# Mutating a nanobody against a phage minor tail protein

The target is a minor tail protein from an unclassified Caudoviricetes phage.

Target sequence: MTITETPTYTVRAMADGMILSDLTGGDWESAKSAYAALERYYLNLPDASLATGVTLQLFTESTGYVEYEVTFA

Starting nanobody (VHH), numbered sequentially along the chain: QVQLQESGGGLVQTGGSLRLSCKASGRIFSILLSAWSRQAPGKQREFVASIDWESGSTYYSGSVKGRFTVSRDNAKETVYLQMNDLKPEDSAVYYCAAFIVNDDDDYFSVYMYWGRGTQVTVSS

Predicted complex (target, then binder):
């Protein structure tokens, strides 16, 4: 079985069922970089309650498989 | 309100160069990451390049690696795309995008902003 397309990835932040930010169509390395930038921002907010309920995901677009996920408490 | 505005597009011959700019304006607390995407007629929008504003790390699609360079000027809140050795297949509308925290956002949330695009046409 031959895979005919290179996978692409989405990095997404959500809260309360709403998409807050979304970068689509990246390769693995660019998606990891975007995920890290968003994660670093939310982890380092001066008041941790400002991030409460935000879910950050990196997922494979073709399958919907979530490669990385964090929800901030 | 935050806005992104691309400039620098135009017509260039195969093998030529262009430099695109994307200026962010409005009430901006911080820019976390900027990206360039492009869309040719009849094709899906595709990722071109990105830059992490904190670290300066850059990422490129395989189709442009070695020919395009993304950079930023923090003081001007501007990101650039230097495009060298241009080919007809690079012809597209180029969009800049960014993850931005608004200066007056009550949630301190990061939002994705897109510019309106700039046309790049590479002739044979």
């Amino acid at each position: 079985m031959t895979i005919t397309e290179t996978p692409t990835y989405t990095v997404r932040a959500m809260a309360d069922g709403m998409i807050l930010s979304d970068l689509t169509g990246g390769d693995w390395e660019s998606a990891k970089s975007a995920y890290a930038a968003l994660e670093r921002y939310y982890l380092n907010l001066p008041d941790a309650s400002l991030a409460t309920g935000v879910t950050l995901q990196l997922f494979t677009e073709s399958t919907g498989y979530v490669e990385y996920e964090v929800t901030f408490a | 309100q935050v806005q992104l505005q691309e400039s620098g597009g135009g017509l260039v011959q195969t093998g030529g160069s262009l430099r695109l700019s994307c200026k962010a304006s409005g009430r901006i607390f911080s820019i976390l990451l900027s990206a360039w995407s492009r869309q040719a007629p009849g094709k899906q929008r595709e990722f071109v390049a990105s830059i992490d504003w904190e670290s300066g790390s850059t990422y490129y699609s395989g189709s442009v690696k070695g020919r395009f360079t993304v950079s930023r000027d923090n003081a001007k809140e501007t990101v650039y795309l230097q495009m060298n050795d241009l080919k007809p297949e690079d012809s597209a509308v180029y969009y800049c995008a960014a993850f931005i925290v608004n200066d007056d956002d009550d949630y301190f949330s990061v939002y994705m902003y897109w510019g309106r695009g700039t046309q790049v046409t590479v002739s044979s």

Every structure and binding outcome here is computed, and none has been measured.

## The CDR3 loop

V101L+S109D+V110T lowers predicted affinity, and the starting design remains the parent. In that design, binder V101 rests on target Y41 and S109 grazes target L20 and Y42. V110 sits against target L38, Y41 and Y42, with backbone hydrogen bonds to S21 and Y42. The mutant has no reliable pose. A polar threonine may suit that greasy patch poorly, but the three mutations cannot be separated.

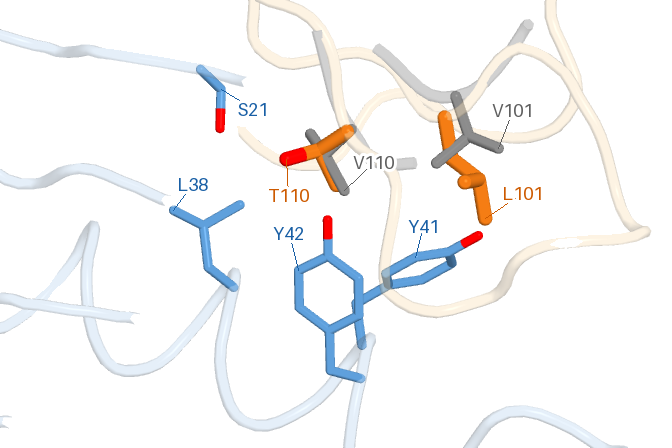
V110T and V101L laid onto the parent's pose near target S21, L38, Y41 and Y42, with old side chains gray, new ones orange and target residues blue. The close-ups each come from a single predicted structure, whose polar contacts are dashed; the discussion ignores those that don't recur across predictions.

D106P is superior by the score and becomes the parent. The CDR3 aspartate has no stable contact with the target, and the proline only brushes target L50. So little contact hardly explains the gain, which may come from stiffening the loop or removing a negative charge near an acidic protein.

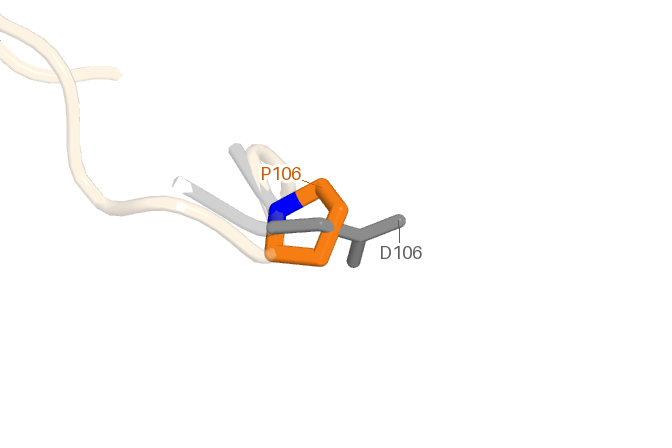
D106P, with no target residue close enough to be drawn.

With W53A+S109R, predicted affinity increases greatly, and both mutations are carried forward. CDR2 position 53 makes no steady target contact as either residue. In CDR3, a serine that hardly reached target L20 and Y42 becomes an arginine that lies along L20 and forms a salt bridge with target D16, while binder F108 loses its contact with target L50. The arginine is the likelier contributor, since it offers both a long nonpolar stem and a complementary charge, but it is not tested alone.

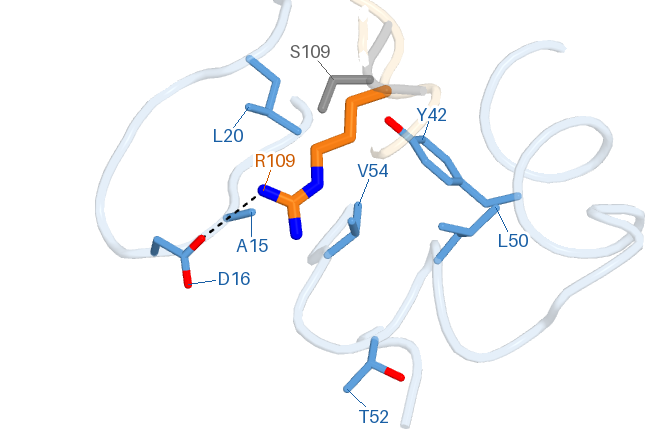
S109R among target A15, D16, L20, Y42, L50, T52 and V54.

F108L decreases predicted affinity and is dropped. The leucine reaches target L50, but the backbone hydrogen bond from position 108 to target Y41 disappears and the pose shifts. Binder V110 gains a backbone-to-backbone bond with target L20, while framework F47 leaves target G25 and G26, and binder F99 leaves target S21. The new contacts apparently fail to pay for the rearrangement.

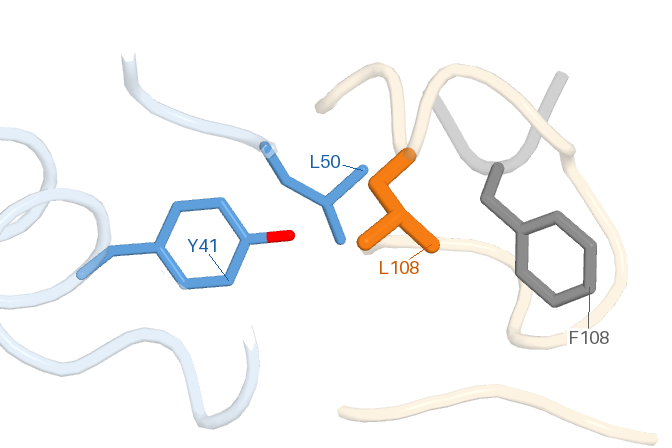
F108L near target Y41 and L50, with the old binder laid onto the new pose.

F108L+Y111F is also inferior to the parent by the score. This time L108 both touches target L50 and keeps the bond to Y41, so losing that bond cannot account for both results. Without its hydroxyl, binder residue 111 no longer rests on target L20. The salt bridge from binder R109 to target D16 also goes, along with the contacts of binder F47 with target G25 and binder M112 with target D22.

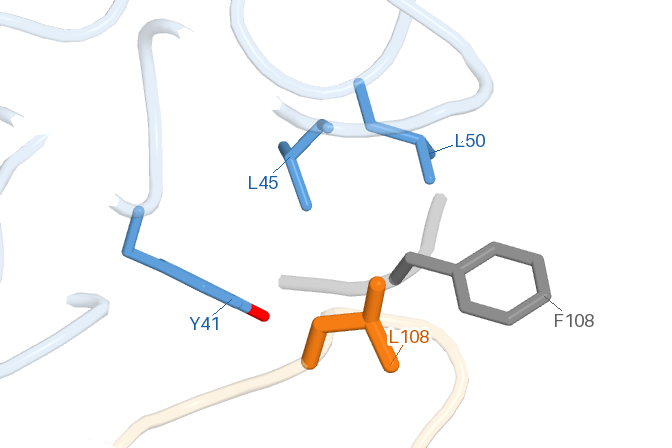
F108L beside target Y41, L45 and L50.

## CDR1 and the helix around target Y41

For L32E+Y111A, predicted affinity falls steeply. In the parent, CDR1 L32 nestles against target L38 and Y41, and CDR3 Y111 covers target L20. The mutant cannot be placed on the target with confidence. Putting a carboxylate against a nonpolar helix face and removing an aromatic ring could each be costly.

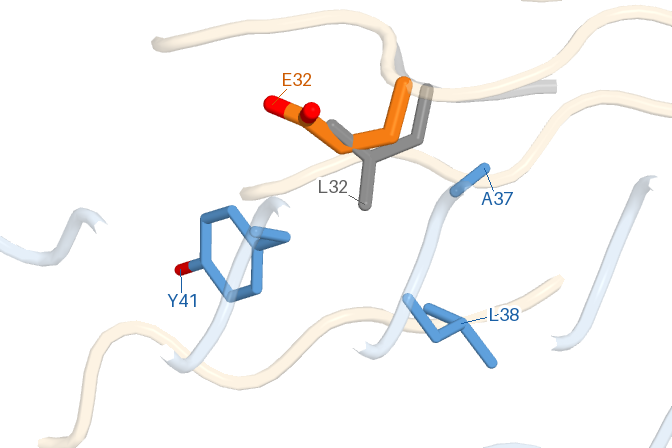
L32E beside target A37, L38 and Y41.

L32R alone is far inferior by the score. The arginine still lies against target Y41 but gives up L38, and CDR2 E54 stops packing against target R40. A long, charged side chain seems a poor substitute for leucine on this hydrophobic surface, especially with the target's own R40 nearby.

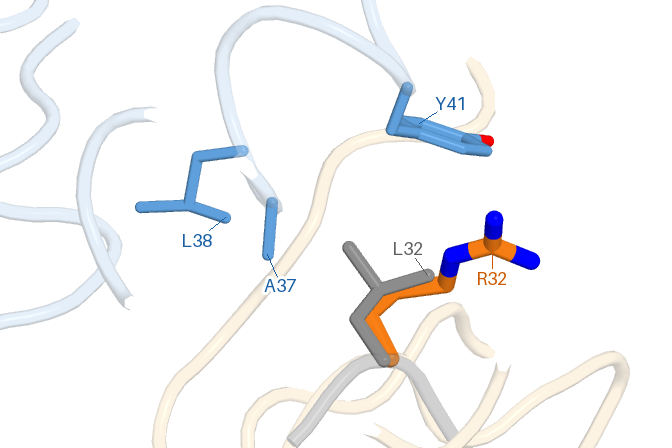
L32R beside target A37, L38 and Y41.

L32M+Y59R brings a large decrease in predicted affinity. The methionine keeps target L38 and Y41 and adds A37. In CDR2, Y59 rests on target E29, S30 and S33, whereas R59 keeps S33 and forms a salt bridge with E29, at the price of approaching the like-charged target K32. The pose moves: binder F47 trades target G25 and G26 for D27 and E29, binder S50 hydrogen-bonds to target S33, and binder L33 leaves target A34.

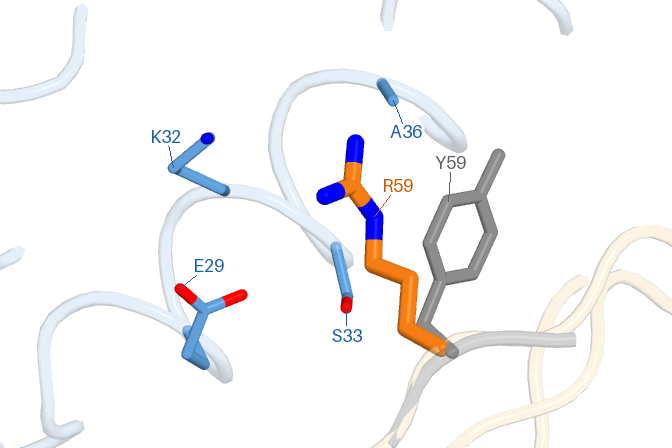
Y59R near target E29, K32, S33 and A36, with the old binder laid onto the new pose.

L32M by itself also cuts predicted affinity sharply, so the parent stands. The methionine again touches target A37, L38 and Y41, and binder F47 and S50 rearrange as before, this time with binder Y59 leaving target S30. A large loss therefore does not require Y59R. Hydrophobicity and an extra contact are not enough at position 32, where an unbranched, flexible chain may seat the nanobody less well than leucine.

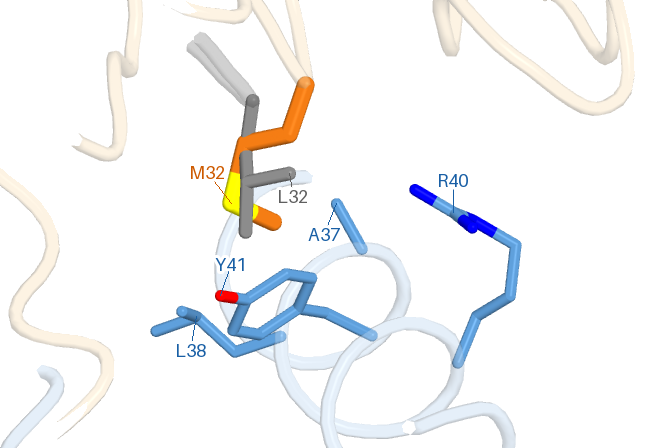
L32M beside target A37, L38, R40 and Y41.

Predicted affinity rises with L32I+V101A+Y107R, which becomes the parent. Isoleucine reaches the same target A37, L38 and Y41 as methionine, but with a compact, branched side chain. In CDR3, the smaller A101 retains its contact with target Y41. Y107 only skims target L50, while R107 hydrogen-bonds to the backbone of target T52. Binder M112 loses target D22. Both the isoleucine's shape and the new bond could help, though neither is isolated.

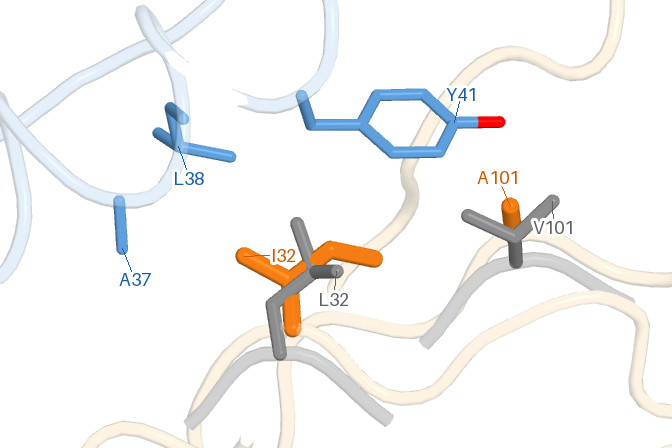
L32I and V101A against target A37, L38 and Y41.

## CDR2 and the CDR3 contacts

E54P+R107S is inferior by the score and is not kept. CDR2 E54 lies against target R40 and forms a salt bridge with it, whereas proline scarcely touches it. Serine at 107 loses the bond to the target T52 backbone and only grazes L50. Binder A35 also leaves target L23. Two polar anchors vanish together, and either could account for the decline.

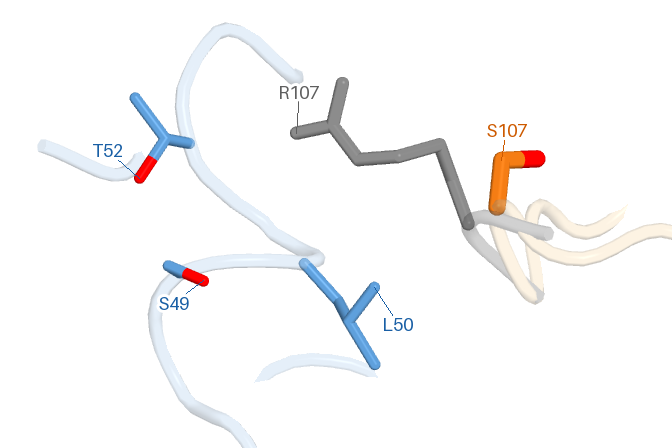
R107S near target S49, L50 and T52.

F99L+F108P increases predicted affinity and is adopted as the parent. CDR3 F99 spans target S21, D22, L23 and L38, while leucine keeps only the nonpolar L23 and L38. P108 gives up the backbone bond to target Y41 and settles on target L50. The pose shifts, moving binder L33 from target A34 to A37 and bringing binder F47 to target D27 and E29. Binder I32 loses target L38, and binder A35 loses target L23.

The bond to Y41 is evidently dispensable in this setting. Leucine at 108 also reached L50 without a gain, so any benefit from proline may lie in shaping the loop, although F99L could equally be responsible.

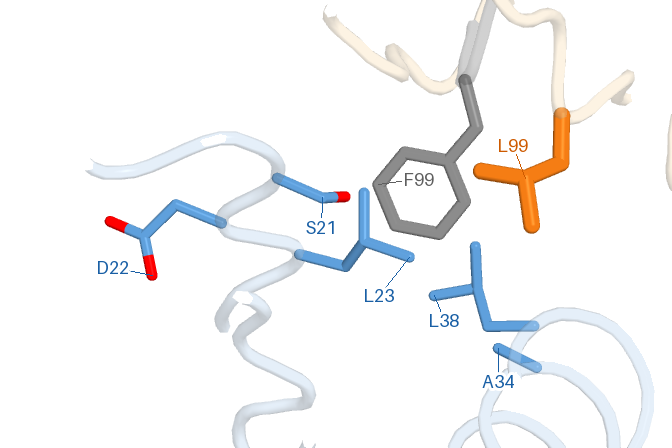
F99L among target S21, D22, L23, A34 and L38.

With I32V+V110R, predicted affinity drops heavily. The parent's I32 touches target A37 and Y41. Its V110 leans on target L38 while the backbone bonds to L20 and S21 of a target strand. No dependable pose emerges for the mutant. A bulky, charged arginine probably cannot fit where valine holds the loop against that strand, though the shortened residue 32 may contribute.

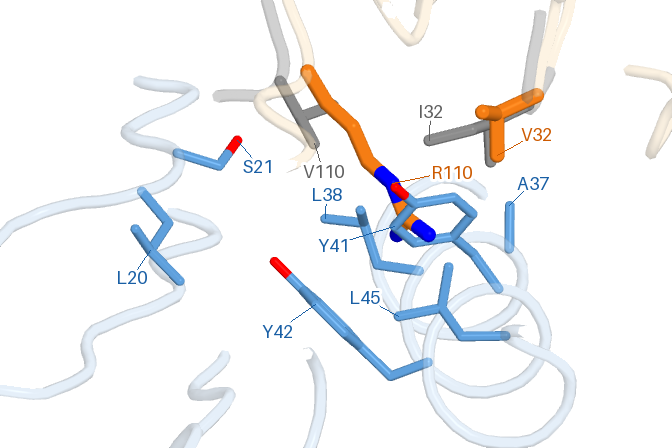
V110R and I32V laid onto the parent's pose near target L20, S21, A37, L38, Y41, Y42 and L45.

S55N leaves predicted affinity essentially unchanged, and the parent is retained. The CDR2 serine sits against target R40. Asparagine makes only a glancing contact there, while the backbone of binder I32 gains a hydrogen bond to R40. The two effects may cancel, or both may be minor.

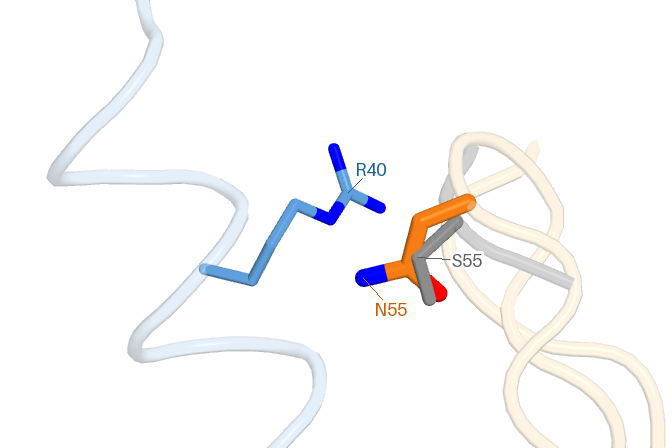
S55N beside target R40.

Y59H+P106W+R107W scores as inferior to the parent. Histidine loses Y59's contact with target E29 and its hydrogen bond to K32. Tryptophan at 106 gives up the proline's contact with target M18 and barely reaches L50. In the parent's current pose, R107 lies on target A15 and L20, forms a salt bridge with D16, and bonds to the backbone of L50 and T52. W107 covers A15, L20 and V54 but makes none of those polar links.

Elsewhere, binder L33 gains target S33, binder P108 gains target Y41, and binder L99 moves from target L38 to A34. Extra packing does not appear to replace the arginine's network, although the other two mutations may share the blame.

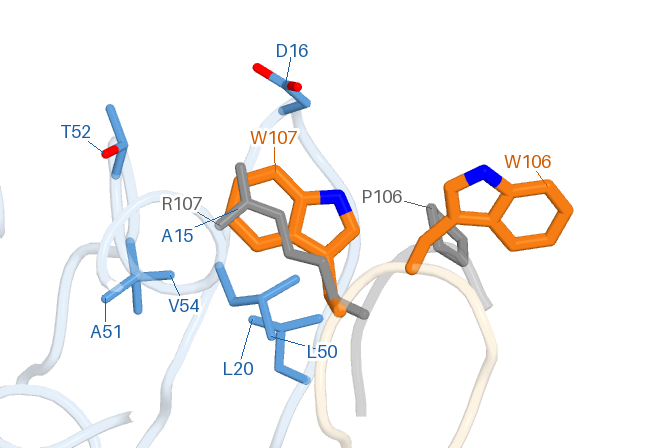
R107W and P106W near target A15, D16, L20, L50, A51, T52 and V54.

## The CDR2 rim and the helix face

E54S ties with the parent by the score and is not carried forward. In this parent, binder E54 no longer forms its earlier salt bridge and only brushes target R40 and N44. Serine likewise brushes R40, so there is little to lose or gain.

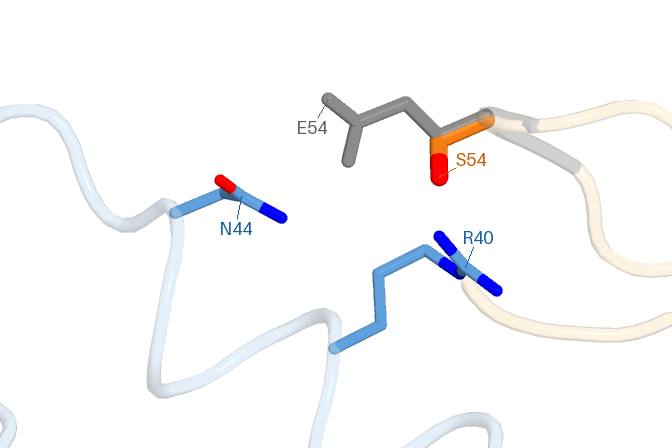
E54S near target R40 and N44.

S30V+Y59D makes no appreciable difference to predicted affinity, and the parent stays. CDR1 position 30 only skims target Y41 as either residue. Aspartate at 59 loses the tyrosine's contacts with target E29 and K32. Binder L33 picks up target S33 and framework Q44 touches target T6, while binder R109 leaves target L20. The tie suggests that Y59's contacts are expendable in this pose, or that the gains offset them.

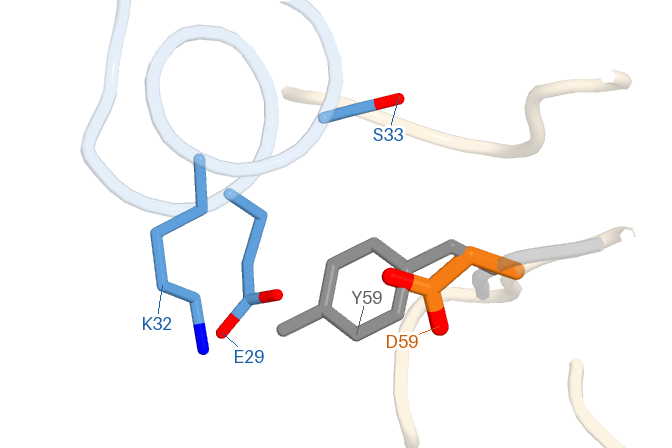
Y59D near target E29, K32 and S33.

Predicted affinity decreases with I32M+L99Y. Methionine adds target L38 to the isoleucine's A37 and Y41, and once more the wider contact comes without a benefit. The larger, more polar Y99 keeps target L23 but loses L38. Binder V110 also leaves target L38 and binder M112 leaves target L23, while binder Q44 gains a bond to the target T6 backbone. Either mutation may disturb the close fit around the two target leucines.

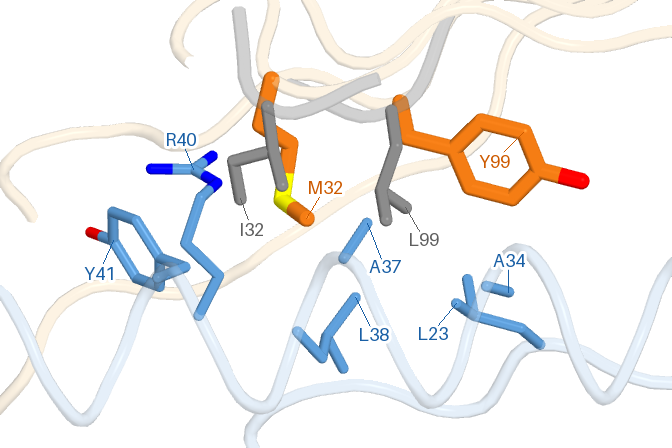
I32M and L99Y among target L23, A34, A37, L38, R40 and Y41.

## What the target wants

The best design is the parent that emerged from F99L+F108P, carrying L32I+W53A+F99L+V101A+D106P+Y107R+F108P+S109R. Its modelled interface is confident, and it is far superior to the starting nanobody by the score.

Final sequence: QVQLQESGGGLVQTGGSLRLSCKASGRIFSIILSAWSRQAPGKQREFVASIDAESGSTYYSGSVKGRFTVSRDNAKETVYLQMNDLKPEDSAVYYCAALIANDDDPRPRVYMYWGRGTQVTVSS

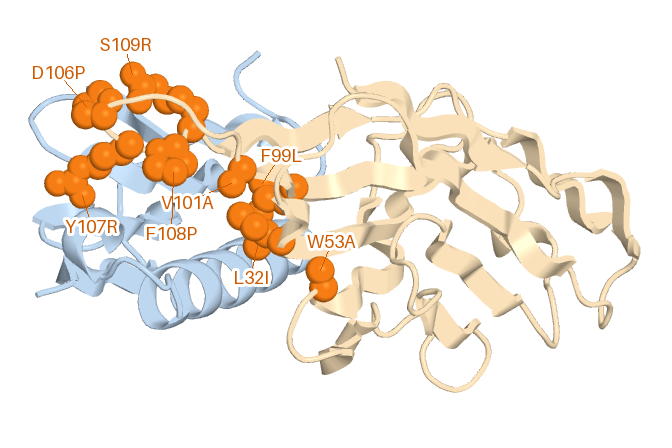
The whole final complex, with the target pale blue, the binder pale orange and the side chains that differ from the start as orange spheres.

The predictions favor compact hydrophobic side chains over target L23, A37, L38 and Y41. Binder position 32 does best with a branched leucine or isoleucine, supported by L33, L99, A101 and M112. Binder V110 combines a nonpolar contact on target L38 with backbone bonds to target L20 and S21, and both mutants that replace it lack a reliable pose.

Near target D16, the predictions favor arginines in CDR3. Binder R107 carries the final salt bridge and the bonds to the target L50 and T52 backbone, while R109 lies along target L20. Prolines at binder 106 and 108 touch target M18 and L50 and may hold the loop in shape. Of the retained mutations, only D106P is shown to help on its own.

Binder D52 pairs with target R40, and framework F47 and CDR2 S50 hold the region from target D27 to S33, though none of these three is varied. Binder positions 30, 54, 55 and 59 tolerate some change in the final pose.

The predictions disfavor methionine or a charged residue at binder 32, and leucine at 108. With less certainty, because other mutations come along, they also disfavor polar or bulky residues at 110, tyrosine at 99, and the loss of R107 or Y111. A new contact or salt bridge does not by itself mean higher predicted affinity.